Target, tRNA s(4)U8 sulfurtransferase from Euryarchaeota: MFWAHIKLFKSILIPFIMEQMKEFLLVTTPTARQFDGIWEVEWALEGEIFEIKKTKFKGVLLVKCKNAKKAANMLRDYETSAIHRVLPFDRYINTDMNLITVEATDVALPKIFKSDTFAVRCKKRGKANFKSQDIEREIGAKIVEATGAKVNLEDPDIKVIIQVIDKKTGISVLKREEIIRKDVLEEDADSF

Starting nanobody, numbered sequentially along the chain: EVQLVESGGGLVQPGGSLRLSCAASDYTLSDFPVGWYRQAPGKGREFVAAILTGGITFYADSVKGRFTISRDNSKNTVYLQMNSLRAEDTAVYYCAAGGDSYGDKEYWGQGTQVTVSS

Co-folded model of the target and the binder:
Amino acid sequence: MFWAHIKLFKSILIPFIMEQMKEFLLVTTPTARQFDGIWEVEWALEGEIFEIKKTKFKGVLLVKCKNAKKAANMLRDYETSAIHRVLPFDRYINTDMNLITVEATDVALPKIFKSDTFAVRCKKRGKANFKSQDIEREIGAKIVEATGAKVNLEDPDIKVIIQVIDKKTGISVLKREEIIRKDVLEEDADSF
Amino acid sequence: EVQLVESGGGLVQPGGSLRLSCAASDYTLSDFPVGWYRQAPGKGREFVAAILTGGITFYADSVKGRFTISRDNSKNTVYLQMNSLRAEDTAVYYCAAGGDSYGDKEYWGQGTQVTVSS
């Protein structure tokens, strides 16, 4: 018996079907519960075509799939215990400050209007040659210049989220209600 | 070398019960998610139940309320108590455990047959 893993089963699909997996989402877990999170993703996405990739950062997973927003919503709706965040990417590109600035602005412009407020948030993992604050400021300035929208760091209508994962970067532009945060659950003998 | 060995399968009448065991060698089951999957002839493998590192359990909708997964860490063994068995539960049942911290490798047992027939 050889096909013991859902991931392996999906990897034997016809190559052209696998090339339709062009989108990515980020899943985060506690570092000690990464495998629990992998299994929860597999259960939540049963019936979908996807591939889970562990990054070199423990508790940071990438899910390659056909439709990142659909997969993210399936994860939001599924009861999980080991997943903190689920973040569908609009873009997944090489890490480069100029490229990130261009791509993030391009994604934001059709989504952010003058009446909106927004914030840019960058989480950097690895040794990229720029500071998170510098790229946040640069993208923010470009968006203000292009749209006239105002920055609100505390409670924006729209977040421009930059996830630098060493040599690759995910970009998401999401409304407040599209942000997915999940509860990490623990079962402890001393839960009282 | 990691080995997972399932036992406890057999022939049982509808409405009956069986308890499956998955014992591990060279692998601490409590450090990883452990679960049961099943495969009927001509069908794909499907999830049945799992117990996560924190002791939280999950079940497929088709077995909720009938099956119970549990773990005895002192014996390095995971159990699947199967009650109110139905013909559609007939399958080879496999124990699976998560891989190492940096690998994609998962470990699987050889399977144990469960047959529900009058």

Structures and rankings alike are computed here, and no binding experiment stands behind any of them.

## P33F

Pro33 sits in CDR1 of the binder. What happens if it becomes phenylalanine, a larger and aromatic residue?

The variant ranks far worse than the template, the best design so far, which therefore stays unchanged. In the template, Pro33 rests against the target's Phe35 and Trp39. With Phe33, the model finds no binding pose it can trust. Since aromatic neighbors should welcome another ring, size is the likelier problem: the compact proline may fill a space too small for phenylalanine.

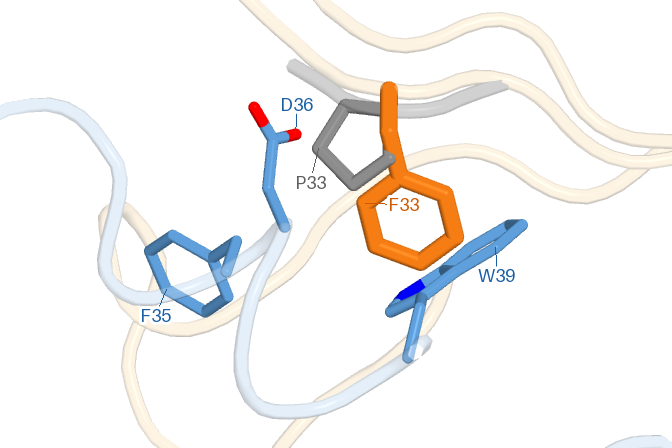
P33F, with the old side chain in gray, the new one in orange and target residues Phe35, Asp36 and Trp39 in blue; the variant is laid onto the earlier design's pose. Throughout, dashed lines are the polar contacts of just the one model drawn; some don't hold up in repeat predictions, and the text doesn't count them.

## P33M

Would a flexible, unbranched side chain do at the same position, where phenylalanine was just tried?

The predicted effect is strongly negative, and the template again stays as it was. Proline's contacts with the target's Phe35 and Trp39 are not replaced by anything dependable, because the model cannot place this variant with confidence either. Methionine is hydrophobic, so greasiness alone is evidently not enough. It is also larger than proline, which fits the idea of limited room.

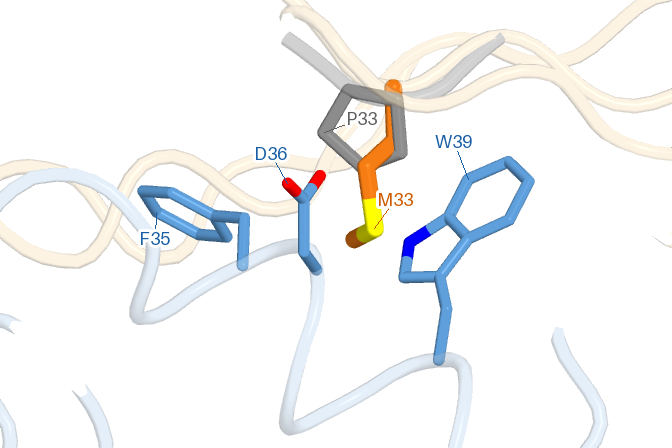
P33M beside target residues Phe35, Asp36 and Trp39, with the variant laid onto the earlier design's pose.

## A50W

Ala50 lies in CDR2. Could tryptophan, the largest side chain of all, make more of this spot?

No: the variant ranks far worse, and alanine is kept. Ala50 packs against two target tryptophans, Trp39 and Trp43. Trp50 could in principle stack with them, yet the prediction yields no reliable pose. A plausible reading is that the small alanine lets the two surfaces come close, and that tryptophan is too bulky to allow it.

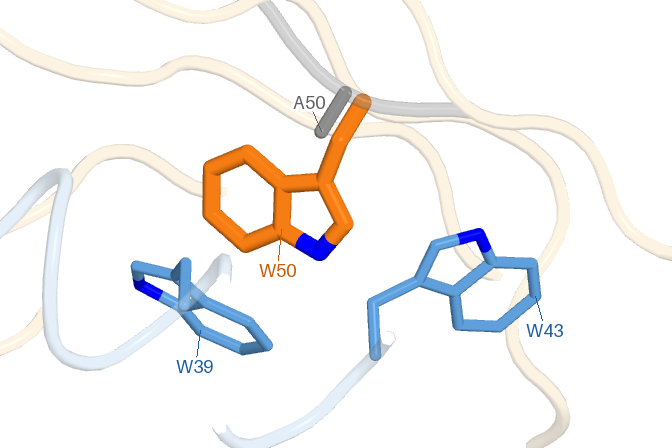
A50W beside target residues Trp39 and Trp43.

## V34L/G99V

Two swaps come together here: Val34 in CDR1 becomes leucine, and Gly99 in CDR3 becomes valine. Do these modest additions of hydrophobic bulk help?

The pair ranks far worse, so neither swap is carried forward. In the template, Val34 only grazes the target's Trp39, and Gly99 only grazes Phe35. After the change, no pose is convincing. Extra bulk close to the target may be the trouble, but the pair cannot show which swap does the harm.

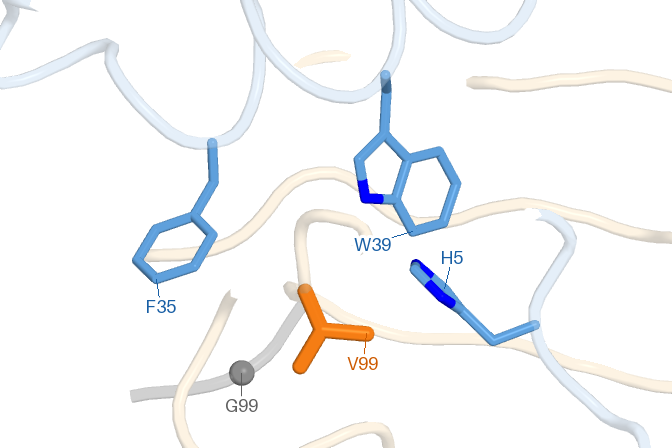
G99V beside target residues His5, Phe35 and Trp39, with the variant laid onto the earlier design's pose.

## G54T

Gly54, in CDR2, has no side chain to offer. What does a small polar one, threonine, bring?

This variant ranks far better and becomes the new template, carrying Thr54 forward. Gly54 makes only slight contact with the target's Asp36 and Glu187. Thr54 forms a hydrogen bond to Arg33 and packs against Arg33 and Glu186. As the only swap made, it can take the credit; the likely reason is that a short polar side chain suits this charged neighborhood.

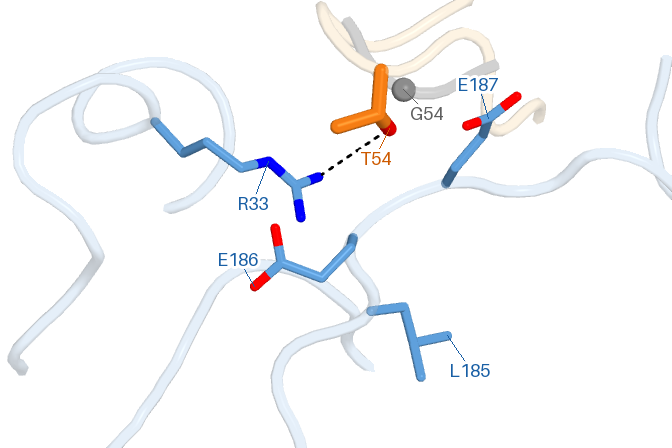
G54T beside target residues Arg33, Leu185, Glu186 and Glu187.

## T54G/T57A

Suppose Thr54 goes back to glycine while Thr57, also in CDR2, becomes alanine. Is anything lost?

Yes, the variant ranks worse, and the template keeps both threonines. Gly54 gives up the hydrogen bond to the target's Arg33 and is left with faint contacts to Arg33, Asp36 and Glu187. Position 57 has no lasting contact with the target before or after. The lost polar contact at 54 is thus the more probable cause, though the swaps are not separated.

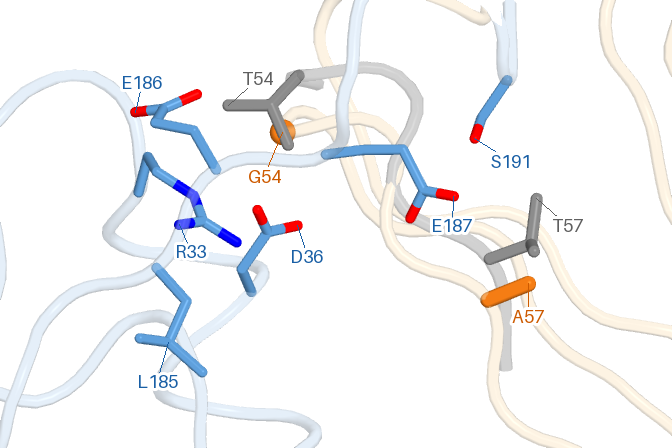
T54G/T57A beside target residues Arg33, Asp36, Leu185, Glu186, Glu187 and Ser191.

## T54G/K105E

Now the return to Gly54 is paired with a charge reversal in CDR3, where Lys105 becomes glutamate. How does that compare?

The predicted effect is strongly negative, and the template does not change. Lys105 packs on the target's Trp39 and forms a salt bridge with Glu42, while Thr54 holds Arg33. The variant has no pose worth trusting. Glu105 would bring a negative charge toward the negative Glu42, a likely source of repulsion, but the loss of Thr54 may contribute too.

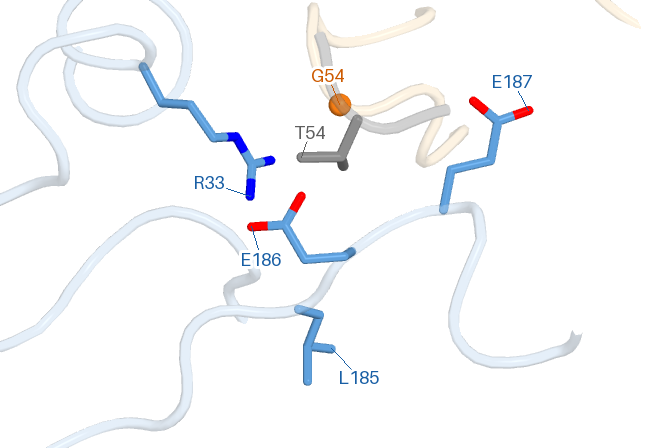
T54G beside target residues Arg33, Leu185, Glu186 and Glu187.

## T57F/A96V

Can hydrophobic additions at two positions pay off, with phenylalanine replacing Thr57 in CDR2 and valine replacing Ala96 in CDR3?

Together they rank worse, and both are dropped. Phe57 finds no steady partner on the target, just like the threonine before it. Val96 does gain something, packing on Trp39 where Ala96 merely grazed it. The contacts therefore don't explain the drop, and the pair leaves open which swap is responsible.

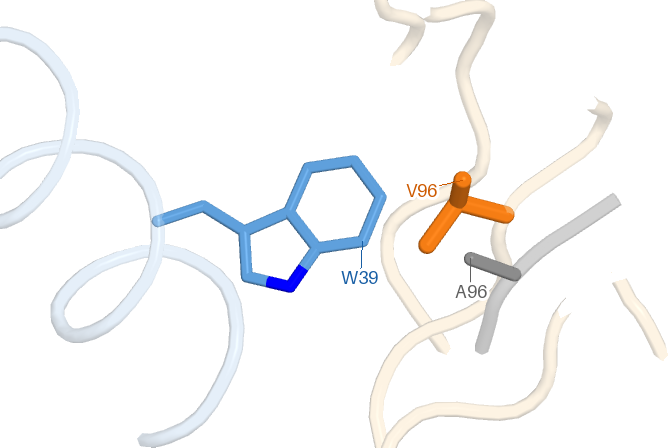
A96V beside target residue Trp39.

## F32D/D104E

Phe32 in CDR1 becomes aspartate, while Asp104 in CDR3 becomes the slightly longer glutamate. Does the interface tolerate both?

The variant ranks worse, so the template keeps Phe32 and Asp104. Phe32 packs on the target's Phe35, whereas Asp32 only skims Phe35 and Asp36. Asp104 has a passing contact with Glu42, and Glu104 has none that lasts. Thr54 also loses its packing on Glu186. Trading an aromatic ring for a charged group beside Phe35 is the likelier fault, but this remains a paired result.

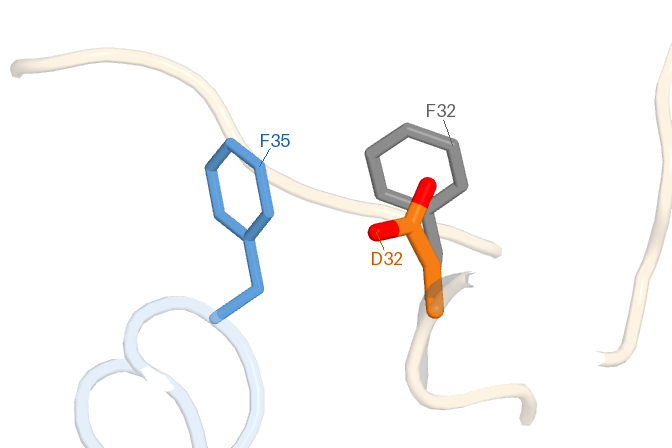
F32D beside target residue Phe35.

## G35Q/L52M

Gly35 in CDR1 becomes glutamine, and Leu52 in CDR2 becomes methionine. Is the second swap, from one hydrophobic residue to another, mild enough for the pair to survive?

It isn't: the variant ranks far worse, and the template stands. Gly35 lightly touches the target's Trp39, and Leu52 packs on Asp36. Neither contact can be followed into the variant, which has no confidently predicted pose. Glutamine is much larger than glycine and may crowd Trp39, but Met52 cannot be cleared of blame.

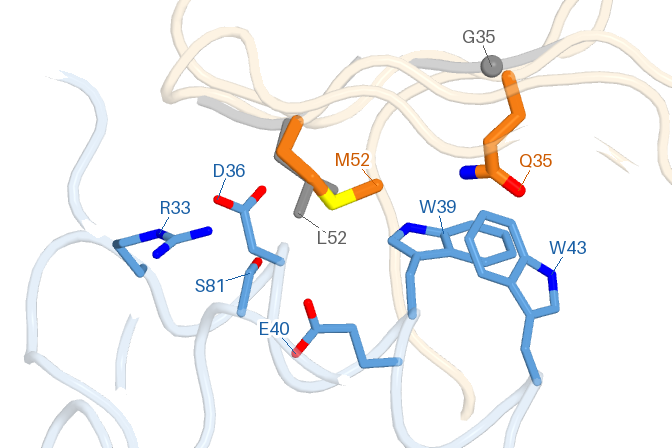
L52M/G35Q beside target residues Arg33, Asp36, Trp39, Glu40, Trp43 and Ser81.

## I56V/S101P

In CDR2, Ile56 is trimmed to valine; in CDR3, Ser101 becomes proline. How much can two small changes matter?

A great deal, by prediction: the variant ranks far worse and is set aside. Ile56 packs on the target's Leu185, while the shorter Val56 packs on Ser81 instead. Ser101 lightly touches Glu51, Ile52 and Lys53, and Pro101 keeps no steady contact. Losing a hydrophobic partner at Leu185 may hurt, yet these changes look small for so large a fall.

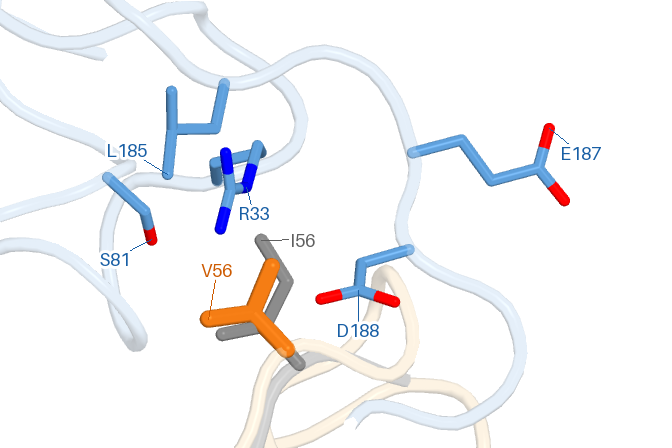
I56V beside target residues Arg33, Ser81, Leu185, Glu187 and Asp188.

## L52R/T57S

Leu52 becomes arginine, and its CDR2 neighbor Thr57 becomes serine. With acidic target residues nearby, does a positive charge help?

The predicted effect is strongly negative, and Leu52 and Thr57 both stay. Leu52 packs on the target's Asp36, so an attraction between Arg52 and that aspartate seems possible on paper. No dependable pose supports it. Thr57 has no steady contact to lose, which points toward Arg52 without proving the case. The contacts give no firmer reason.

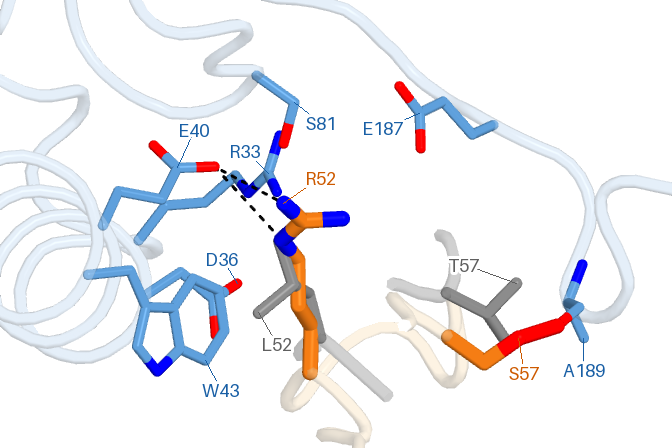
L52R/T57S beside target residues Arg33, Asp36, Glu40, Trp43, Ser81, Glu187 and Ala189.

## G98P/Y102V

Both swaps fall in CDR3: Gly98 becomes proline, and Tyr102 becomes valine. Does the loop gain or lose?

It gains. The variant ranks better, and both swaps enter the new template. Gly98 makes a backbone hydrogen bond to the target's Trp39; Pro98 instead packs on Phe35 and Trp39. Tyr102 packs on Glu51, while Val102 packs on Gln34, Phe35, Ile38 and Lys54. The binder's Glu106 also gains a hydrogen bond to Trp39. More hydrophobic contact probably helps, but credit belongs to the pair.

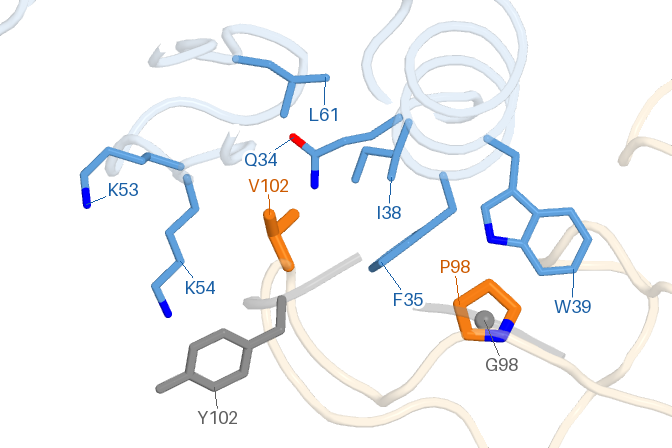
Y102V/G98P beside target residues Gln34, Phe35, Ile38, Trp39, Lys53, Lys54 and Leu61, with the old binder laid onto the new pose.

## F58R/A96L

Phe58 in CDR2 becomes arginine, and Ala96 in CDR3 becomes leucine. Can a polar swap and a hydrophobic one work side by side?

The pair ranks better, and both residues are carried forward. Phe58 packs on the target's Trp43; Arg58 keeps that contact and adds a hydrogen bond to Tyr78. Leu96 packs on Trp39, which Ala96 hardly reached. Ser101 gains a hydrogen bond to Lys54, while Glu106 loses its bond to Trp39. Arginine's long polar side chain may serve both partners, but the two swaps share the result.

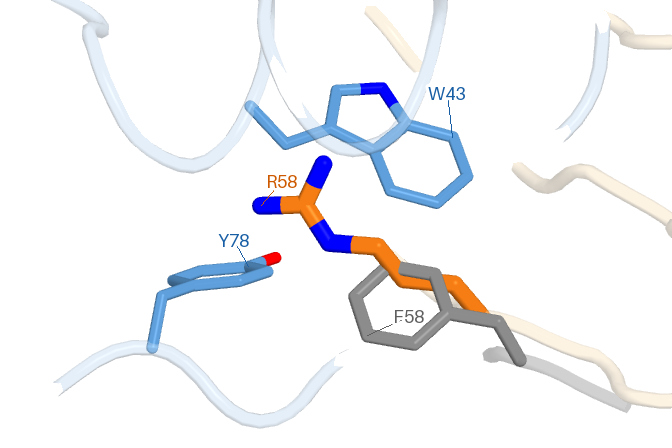
F58R beside target residues Trp43 and Tyr78.

## P33W

Position 33 returns, this time in the improved template. Does tryptophan fare any differently there?

The variant ranks far worse, and Pro33 remains. Here a pose does form, but it shifts. Trp33 packs on the target's Phe35 and Trp39 and makes a hydrogen bond to the backbone of Phe35. Phe47 and Leu52 also gain packing on Trp39. In exchange, Ala50 loses Trp43, Arg58 loses its hydrogen bond to Tyr78, and Leu96 loses Trp39. Tryptophan's size probably displaces the binder, at the expense of good contacts elsewhere.

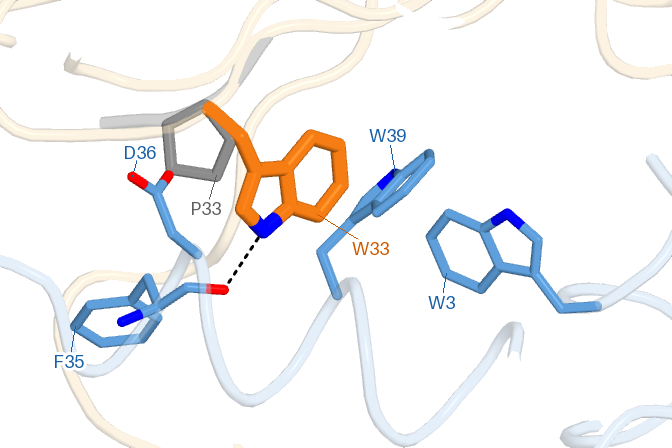
P33W beside target residues Trp3, Phe35, Asp36 and Trp39.

## The best design overall

The best design is the template left by F58R/A96L. It carries G54T, G98P, Y102V, F58R and A96L, and ranks far better than the starting nanobody, with a confidently predicted interface.

Final nanobody: EVQLVESGGGLVQPGGSLRLSCAASDYTLSDFPVGWYRQAPGKGREFVAAILTTGITRYADSVKGRFTISRDNSKNTVYLQMNSLRAEDTAVYYCLAPGDSVGDKEYWGQGTQVTVSS

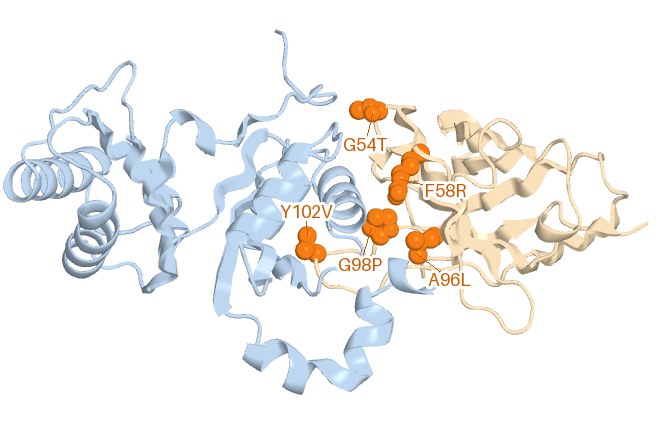
The whole final complex, with the target in pale blue, the binder in pale orange and the side chains that differ from the start as orange spheres.

## What this target wants from a binder

The predictions favor a close, mostly hydrophobic fit against the target's Phe35, Trp39 and Trp43, edged with a few polar contacts. Position 33 wants compact proline: phenylalanine, methionine and tryptophan all rank far worse. Position 50 wants small alanine, at least over tryptophan. Phe32 suits Phe35, and Leu52 looks worth keeping, though both were tested only in pairs.

In CDR3, Pro98 and Val102 improve the design together. Leu96 does so alongside Arg58, but Val96 sat in a losing pair, so packing on Trp39 doesn't guarantee a gain.

Polar side chains fit at the edges. Thr54, which reaches Arg33, has the clearest support. Arg58 bridges Trp43 and Tyr78, and Thr53, never varied, hydrogen-bonds to Asp36.

What to avoid is bulk at positions 33 and 50 and, more tentatively, negative charge near the target's acidic residues. The final design still has one such weakness, with its Glu106 close to Glu42.